# Side-chain substitutions in a nanobody against a DUF3127 protein

The site on this DUF3127 domain-containing protein from Bacteroidota posed a mixed chemical problem. Its strands displayed aromatic rings among acidic and basic side chains, beside a glycine-rich loop, so a binder had to cover nonpolar surface without stranding charges or backbone polar groups.

Target sequence: MEIRGTLIEKLPQFKGSGARGEWVKQEFILEIRESSYPRKVCMSVFGEEKVRELEGFSEGDTLKASVNIESREYNGRWYTEVRAWRLEKESAGTAVPEDAPVPASLTIPDQDEGADDLPF

Starting nanobody (VHH): QLQLVETGGGLVKPGGSLRLSCVVSGFTDDDYFDAWVRQAPGKELEWVSSINGDGSKTYYEDSVKGRFTISTDNAKNTLYLQMSSLKPEDTAVYYCARGNALFIRLDYWGQGTQVTVSS

Folding the sequences together gives this model.
């Protein structure tokens, strides 16, 4: 399942261990705009690599999160976690037009339009 | 029901030391961990350190490594944070907390104790 939203807050990372081994966790808040009103979802990432990646994003960035949603019962209460196993930064507040023209020429005069697609 | 009470906060000069204590009473989950979390004035909560239930593994936020030591005394149901080489940026309210290691959430919190590092 993929969820797209704006990163509006990063919560503190923390580390620990339990019977199932060691962990590092960081939560973050995505704001999701689908139609008439925005919604906020608290998500989590686990592991040093994903936490480091999340720390590299800035508030205001648009992220695509690939998530697993799981609930567990404990002491008569259900606890739901939205765990992101992949995060991808998309355009920072800029939508790419769907109809962006394919560069018209592959011949020797270059077009500056290609530079817009090379931020990598 | 679980209760946590912090003590040991106070005013200290830069470079000084404090030891925070957290007495834990009541029922506890089978697989738990303890943590210290702080909040500087006008800032968000920041995790400082964690320790697993049997005290055998400890974890620290990078800015406190080598300066702070988390420990437990299970005979007294007490969690400690030994703080040394204190800096003005360590000024905060310090909370002890206990969480369930299965869900990895801090569910039980103390009231907090103020630590002020100032000349």
């Amino acid at each position: 399942m993929e969820i797209r939203g704006t990163l509006i807050e990063k919560l503190p990372q923390f580390k620990g261990s339990g019977a199932r081994g060691e962990w590092v966790k960081q939560e973050f808040i995505l704001e999701i705009r689908e139609s008439s009103y925005p919604r906020k979802v608290c998500m989590s990432v686990f592991g040093e690599e994903k936490v480091r990646e999340l720390e590299g994003f800035s508030e205001g960035d648009t992220l695509k999160a690939s998530v697993n949603i799981e609930s567990r019962e404990y002491n008569g209460r259900w606890y739901t976690e939205v765990r992101a196993w992949r995060l991808e930064k998309e355009s920072a507040g800029t939508a790419v037009p769907e109809d962006a023209p394919v560069p018209a020429s592959l011949t020797i005069p270059d077009q500056d339009e290609g530079a817009d697609d090379l931020p990598f | 029901q679980l209760q946590l009470v912090e003590t040991g906060g106070g005013l200290v000069k830069p470079g000084g030391s404090l030891r925070l204590s957290c007495v834990v009473s009541g029922f506890t989950d089978d697989d738990y961990f303890d943590a210290w979390v702080r909040q500087a004035p006008g800032k968000e909560l920041e995790w400082v350190s964690s320790i697993n239930g049997d005290g055998s593994k400890t974890y620290y936020e990078d800015s406190v490594k080598g300066r702070f030591t988390i420990s437990t005394d299970n005979a007294k149901n007490t969690l400690y944070l030994q703080m040394s080489s204190l800096k003005p940026e360590d000024t905060a309210v310090y909370y002890c907390a206990r969480g369930n290691a299965l869900f990895i959430r801090l569910d039980y919190w103390g009231q907090g104790t103020q630590v002020t590092v100032s000349s």

All structures and effects on binding described here were computed predictions, not laboratory measurements. Numbering is sequential along each chain rather than by an antibody scheme. Every substitution was made in the binder, starting from the best design so far (the parent sequence), and was carried forward only where stated.

## CDR2 and the centre of CDR3

Trial 1, Tyr59→His, was flagged for a predicted loss of affinity. The tyrosine had lain across target Lys15, Gly16, Ser17 and Glu22, hydrogen-bonding to the last. The variant could not be placed reliably, perhaps because the shorter histidine could not span this stretch.

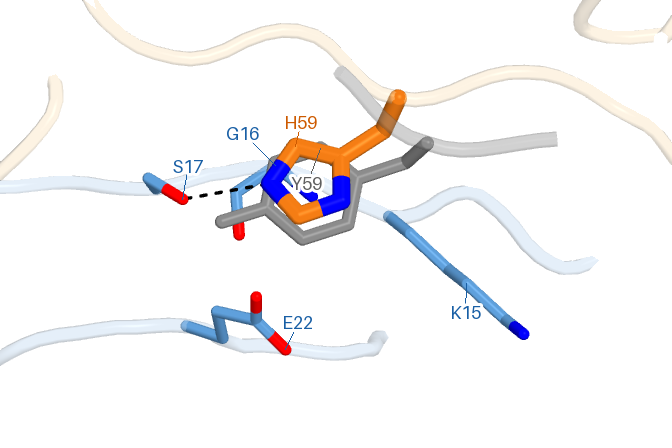
Tyr59→His, with the old side chain gray, the new one orange, and target Lys15, Gly16, Ser17 and Glu22 blue. Each close-up shows one of several predicted models, with close polar atoms joined by dashes; the text goes by what most predictions agree on, which may be fewer bonds.

Trial 2 evaluated Lys57→Gly with Asn100→Met, and this binder was predicted to bind more weakly than the parent sequence. Lys57 had formed a salt bridge with target Glu22, while Asn100 had only grazed target Tyr74. No dependable binding mode emerged, and neither substitution could be singled out.

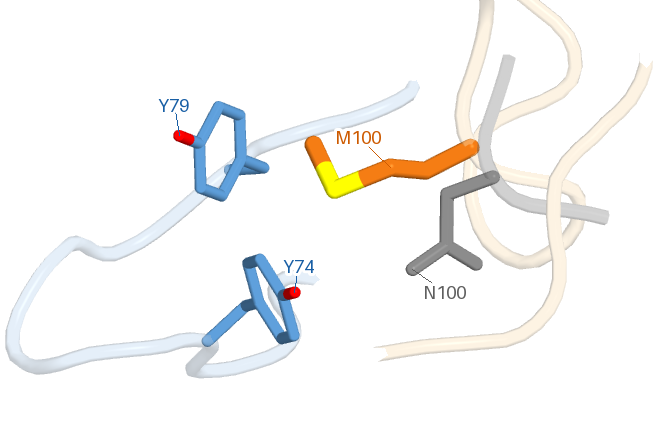
Asn100→Met beside target Tyr74 and Tyr79.

With Asn100→Asp and Ile104→Leu made in trial 3, the binder was expected to bind far worse. Ile104 had nestled among target Phe14, Trp23, Lys25 and Phe46, its backbone hydrogen-bonded to Lys25. Leucine is similarly nonpolar, and the variant's uncertain placement left the size of the loss unexplained.

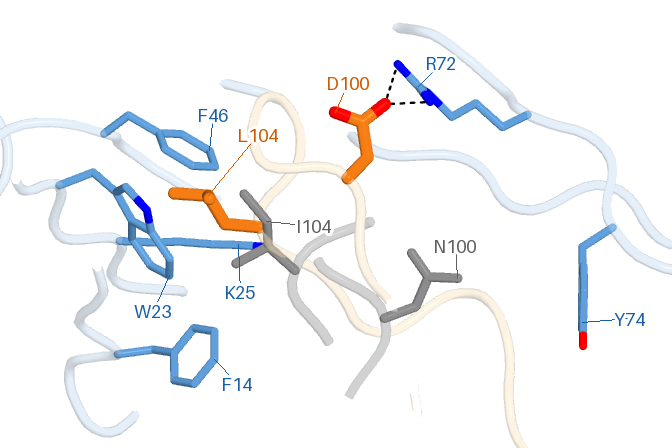
Ile104→Leu and Asn100→Asp with target Trp23, Lys25, Phe46, Arg72 and Tyr74.

Trial 4, Tyr59→His with Ile104→Trp, registered a predicted drop in affinity. It repeated the unfavorable histidine and put a bulky indole where isoleucine had met target Trp23 and Phe46. The new contacts could not be assigned.

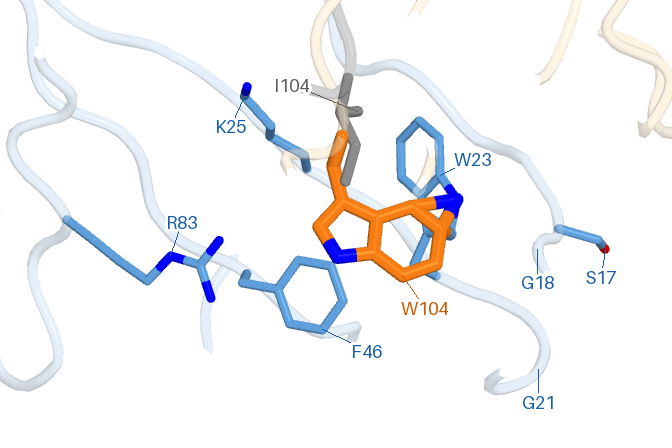
Ile104→Trp near target Trp23, Lys25, Phe46 and Arg83.

Trial 5 tested Asn100→Asp with Ile104→Pro, giving weaker modelled binding than the parent sequence. Proline lacks an amide hydrogen and restricts the chain, which may have disturbed the backbone bond to target Lys25, although the modelled complex was too uncertain to show this.

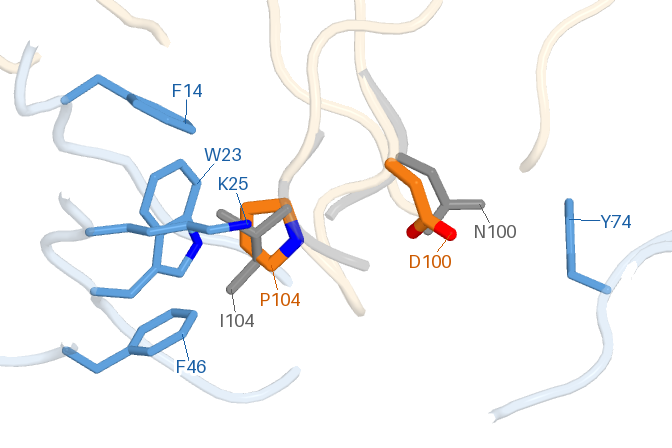
Ile104→Pro and Asn100→Asp, overlaid on the parent's pose, near target Trp23, Lys25 and Tyr74.

## The target's tyrosine pair and Glu22

Once Asp107→Tyr was made in trial 6, the binder was predicted to bind better. The aspartate had made no steady contact, whereas the new ring rested against target Tyr74 and Tyr79, plausibly burying aromatic surface. Binder Asp30 also gained a hydrogen bond to target Tyr74, and binder Arg105 a salt bridge to target Glu81. This variant became the parent sequence.

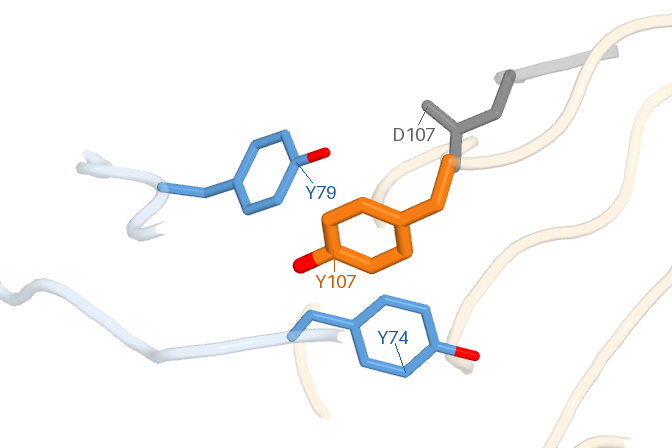
Asp107→Tyr beside target Tyr74 and Tyr79.

Trial 7, Lys57→Arg, was marked as roughly neutral for predicted affinity. The lysine now only brushed target Ser17 and Glu22, while arginine formed a salt bridge with Glu22. The cost of desolvating that pair may have offset its benefit, and lysine was retained.

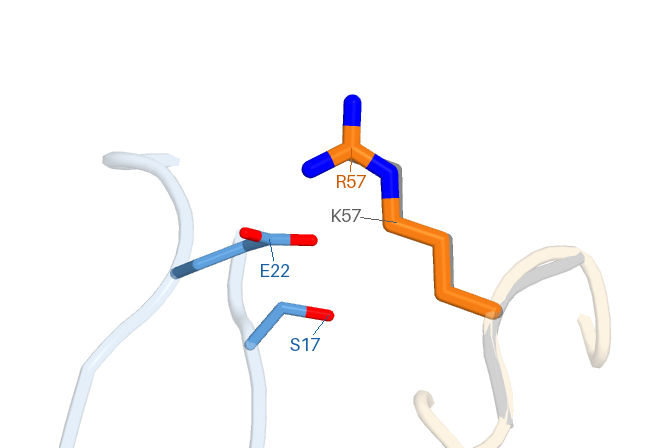
Lys57→Arg near target Ser17 and Glu22, with the parent overlaid on the new pose.

## Around target Trp23 and the glycine-rich loop

Trial 8 evaluated Leu102→Gln with Ile104→Gly, and computed binding was stronger than for the parent sequence. Leucine had leaned on target Arg20, whereas glutamine only skimmed Arg20, Phe46 and Arg83. Glycine gave up the isoleucine's packing but kept its backbone bond to target Lys25. New backbone hydrogen bonds joined binder Ala101 to target Trp23 and binder Phe103 to target Lys25, and Phe103 also reached target Glu70. The loop may have settled closer to the strand, though neither substitution was tested alone. Both were carried forward.

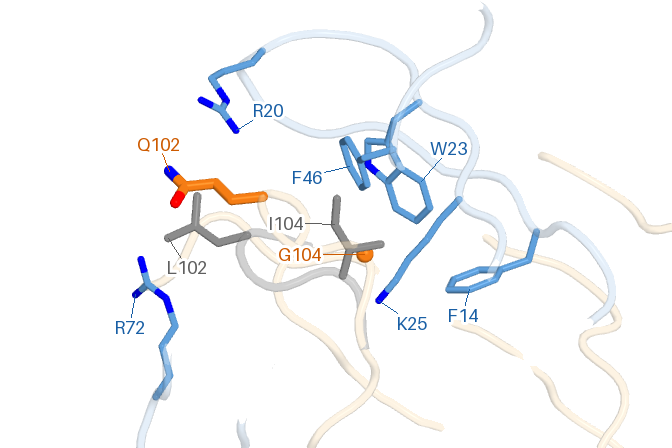
Ile104→Gly and Leu102→Gln with target Arg20, Trp23, Lys25 and Phe46.

With Ser50→Tyr in trial 9, the binder was expected to bind far worse. The serine had hydrogen-bonded to the backbone of target Lys15. No reliable arrangement was found for the variant, suggesting too little room for a phenol ring.

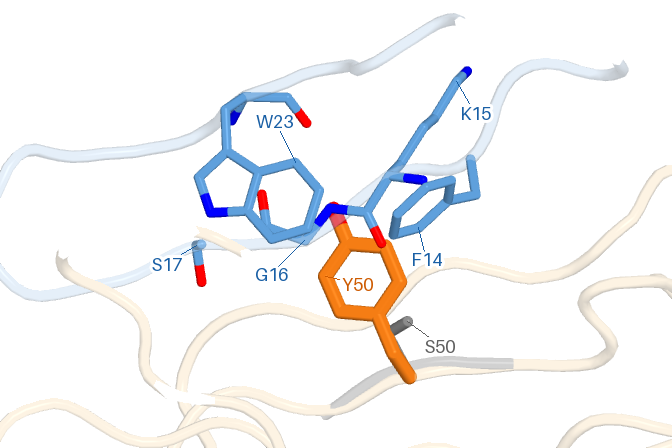
Ser50→Tyr, overlaid on the parent's pose, near target Phe14, Lys15 and Trp23.

Trial 10, Ala101→Phe with Tyr108→Ser, was flagged for a large predicted loss of affinity. Ala101 had bonded through its backbone to target Trp23, and Tyr108 had covered target Tyr74 and Asn75. Crowding at one site or lost packing at the other could have contributed, but the variant's position remained unresolved.

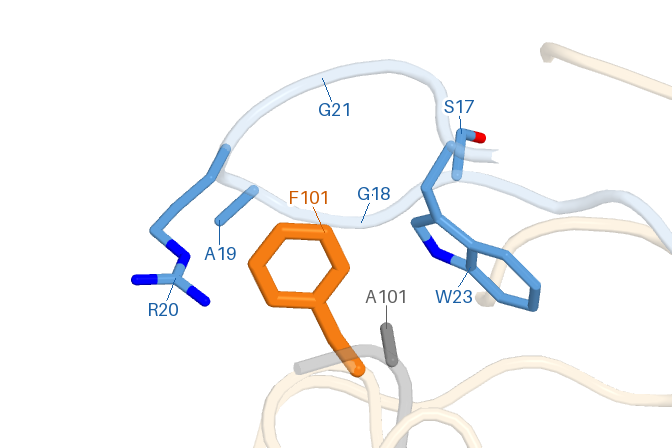
Ala101→Phe, overlaid on the parent's pose, near target Ser17, Gly18 and Trp23.

Trial 11 examined Ala101→Ser with Tyr108→Gln, and predicted binding fell below that of the parent sequence. Serine kept the backbone bond to target Trp23 and added a hydrogen bond to the backbone of target Ser17. Glutamine, however, lost the tyrosine's contacts with target Tyr74 and Asn75, which may have outweighed the new bond.

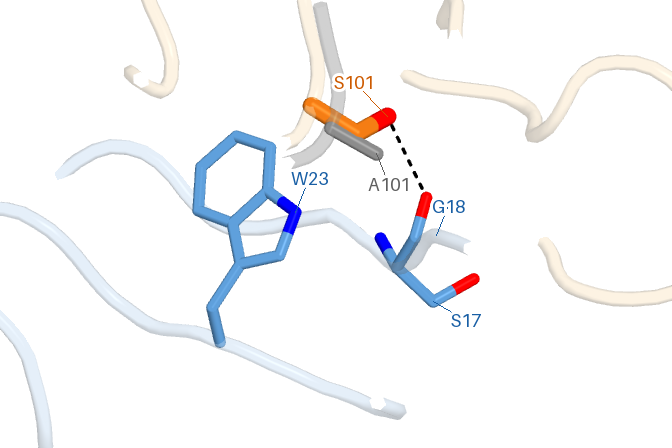
Ala101→Ser beside target Ser17, Gly18 and Trp23.

## The target's charged strands and the adjoining loop

When Gly53→Ser and Asn100→Asp were made in trial 12, the binder was predicted to bind better. Position 53 made no steady contact before or after. Aspartate preserved the asparagine's hydrogen bond to target Tyr74 and settled against target Arg72 in a salt bridge. Binder Phe103 gained contact with target Glu81, while binder Asp30 and Tyr108 let go of target Tyr74 and Asn75, respectively. Charge pairing was a plausible but unisolated cause; in trials 3 and 5, the different loop and the accompanying substitutions at 104 may have masked it. Ser53 and Asp100 both entered the parent sequence.

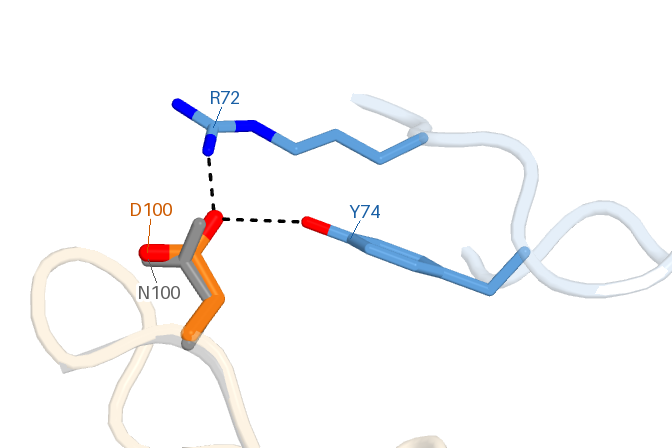
Asn100→Asp beside target Arg72 and Tyr74.

Trial 13, Ala101→Trp with Arg105→Leu, registered a steep predicted drop in affinity. Arg105 had bonded to the backbone of target Thr80 and paired with target Glu81, roles a leucine side chain cannot fill. Tryptophan added bulk where alanine had bonded to target Trp23. No trustworthy complex was obtained, and the two effects could not be separated.

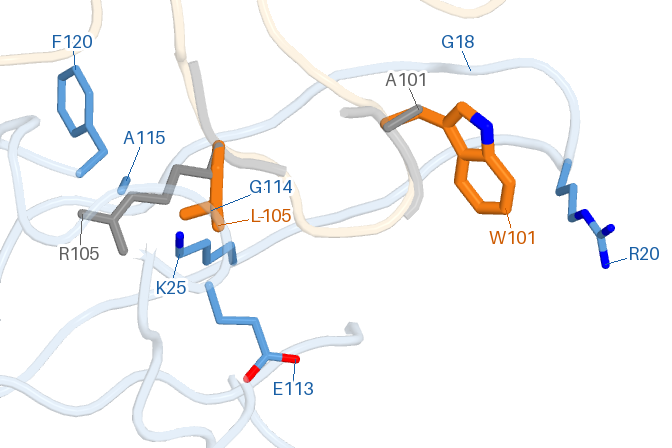
Arg105→Leu and Ala101→Trp with target Gly18, Arg20, Lys25, Glu113 and Phe120.

Trial 14 evaluated Asp31→Asn, which gave far weaker modelled binding than the parent sequence. This CDR1 residue kept its hydrogen bond to the backbone of target Ala19 but no longer sat snugly against Gly18 and Ala19. Losing a negative charge near target Arg20 may have mattered, but the contacts alone did not explain so large an effect.

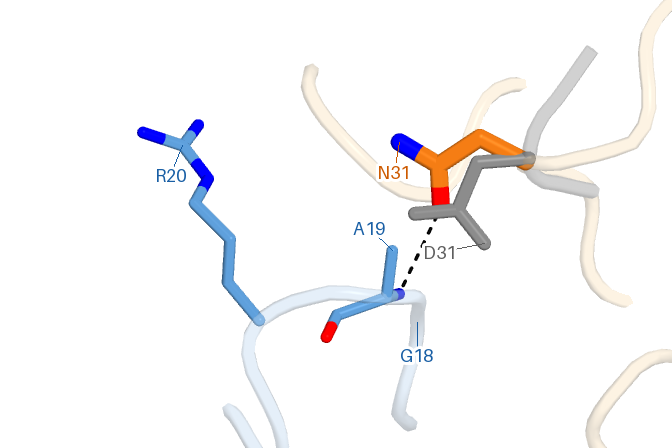
Asp31→Asn beside target Gly18, Ala19 and Arg20.

With Asn52→His and Asp100→Gln in trial 15, the binder was expected to bind far worse. Histidine lay against target Ser17 and Gly18, where asparagine had only grazed Ser17, and binder Leu106 reached target Phe14. Glutamine, however, lost the salt bridge to target Arg72 and the hydrogen bond to target Tyr74, and binder Gln102 lost a backbone bond to target Arg83. This was consistent with a preference for aspartate at 100, although the histidine could have shared responsibility.

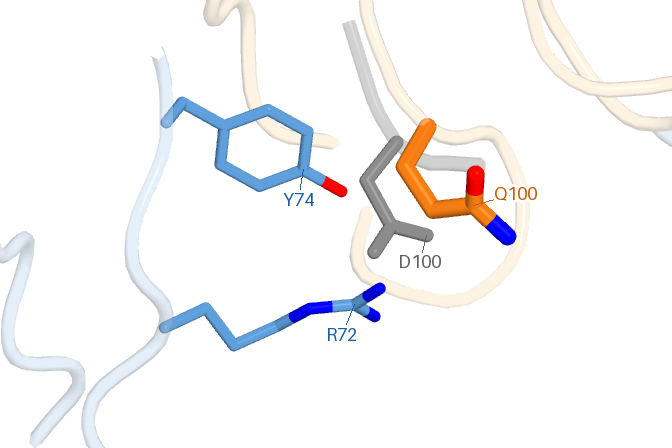
Asp100→Gln beside target Arg72 and Tyr74.

## CDR3 along target Trp23 and Lys25

Trial 16, Ala101→Trp alone, was flagged for a large predicted loss of affinity. As in trials 10 and 13, the variant could not be positioned with confidence. The backbone bond to target Trp23 probably held this residue in a space that admitted alanine or serine but not a ring.

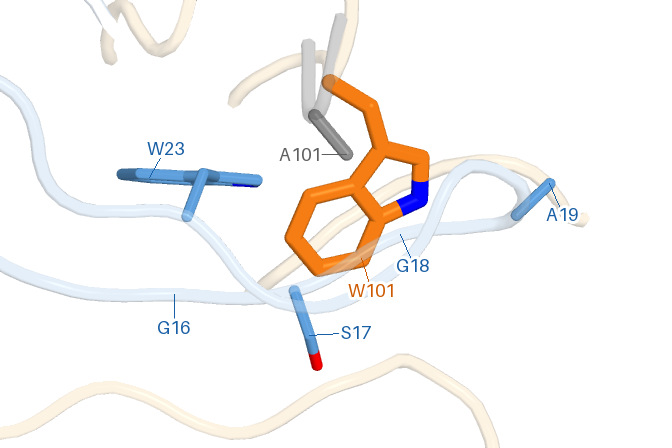
Ala101→Trp, overlaid on the parent's pose, near target Ser17, Gly18 and Trp23.

Trial 17 tested Arg105→Gln, and computed binding was weaker than for the parent sequence. Glutamine exchanged the links to target Thr80 and Glu81 for a hydrogen bond to target Lys25. Binder Gln102 and Phe103 also lost backbone bonds to target Arg83 and Lys25, respectively. New contacts elsewhere with target Asn75 and Tyr79 apparently did not compensate.

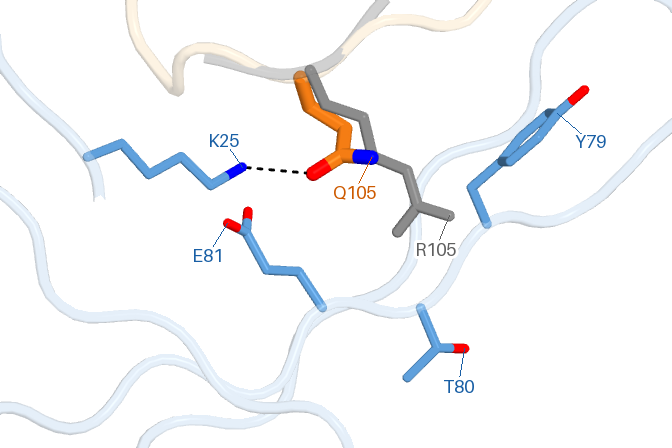
Arg105→Gln with target Lys25, Tyr79, Thr80 and Glu81.

Once Gly104→Glu was made in trial 18, the binder was predicted to bind far worse. Glutamate kept the backbone bond to target Lys25, met target Trp23 and Phe46, and paired with target Arg83. Yet binder Ala101 and Gln102 lost their backbone bonds, binder Asp31 drew away from target Gly18, and binder Arg105 approached the like charge of target Lys25. Accommodating the side chain seemed to displace the loop at a cost exceeding its gains.

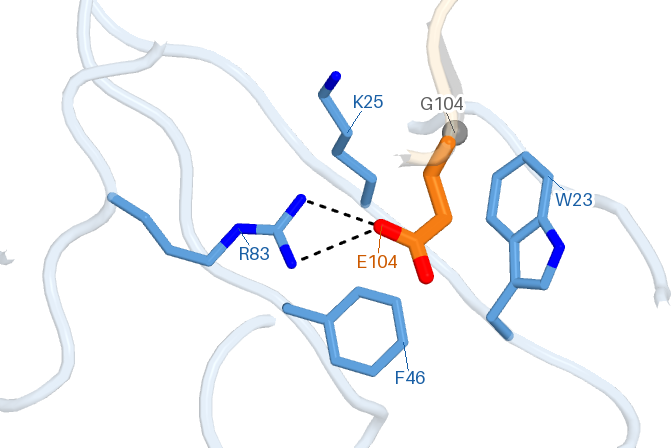
Gly104→Glu near target Trp23, Lys25, Phe46 and Arg83, with the parent overlaid on the new pose.

## The whole interface

The best design arose in trial 12 and carried Gly53→Ser, Asn100→Asp, Leu102→Gln, Ile104→Gly and Asp107→Tyr. It was predicted to bind far better than the starting nanobody, with moderate confidence in the modelled interface.

Final sequence: QLQLVETGGGLVKPGGSLRLSCVVSGFTDDDYFDAWVRQAPGKELEWVSSINSDGSKTYYEDSVKGRFTISTDNAKNTLYLQMSSLKPEDTAVYYCARGDAQFGRLYYWGQGTQVTVSS

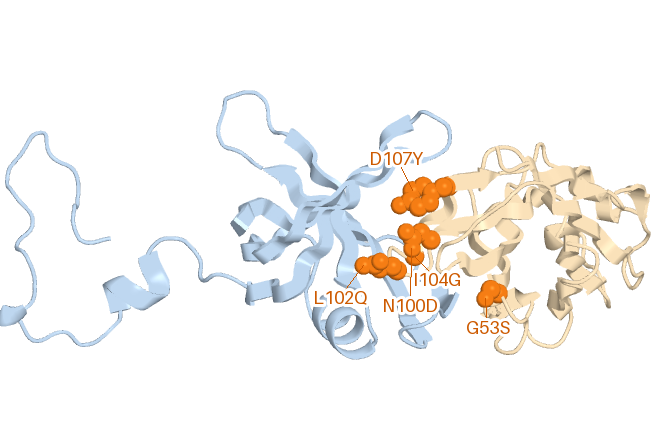
The final complex, with the target pale blue, the binder pale orange and side chains that differ from the start as orange spheres.

The predictions favored a CDR3 whose backbone bonded to target Trp23, Lys25 and Arg83, with small residues at binder positions 101 and 104. Complementary charges flanked this segment: binder Asp100 faced target Arg72, and binder Arg105 faced target Glu81. Aromatic rings suited binder position 107, against target Tyr74 and Tyr79, and probably 108, while the unvaried Phe103 covered target Glu70, Arg72 and Glu81. Along the target's glycine-rich stretch, the preferred binder residues were aspartate at 31, a small serine at 50 and tyrosine at 59.

The predictions disfavored bulky rings at binder positions 50 and 101, glutamate at 104, and removal of the charge at 31, 105 and probably 100. An added salt bridge or hydrogen bond was not enough by itself, particularly when the loop's backbone bonds were lost in exchange.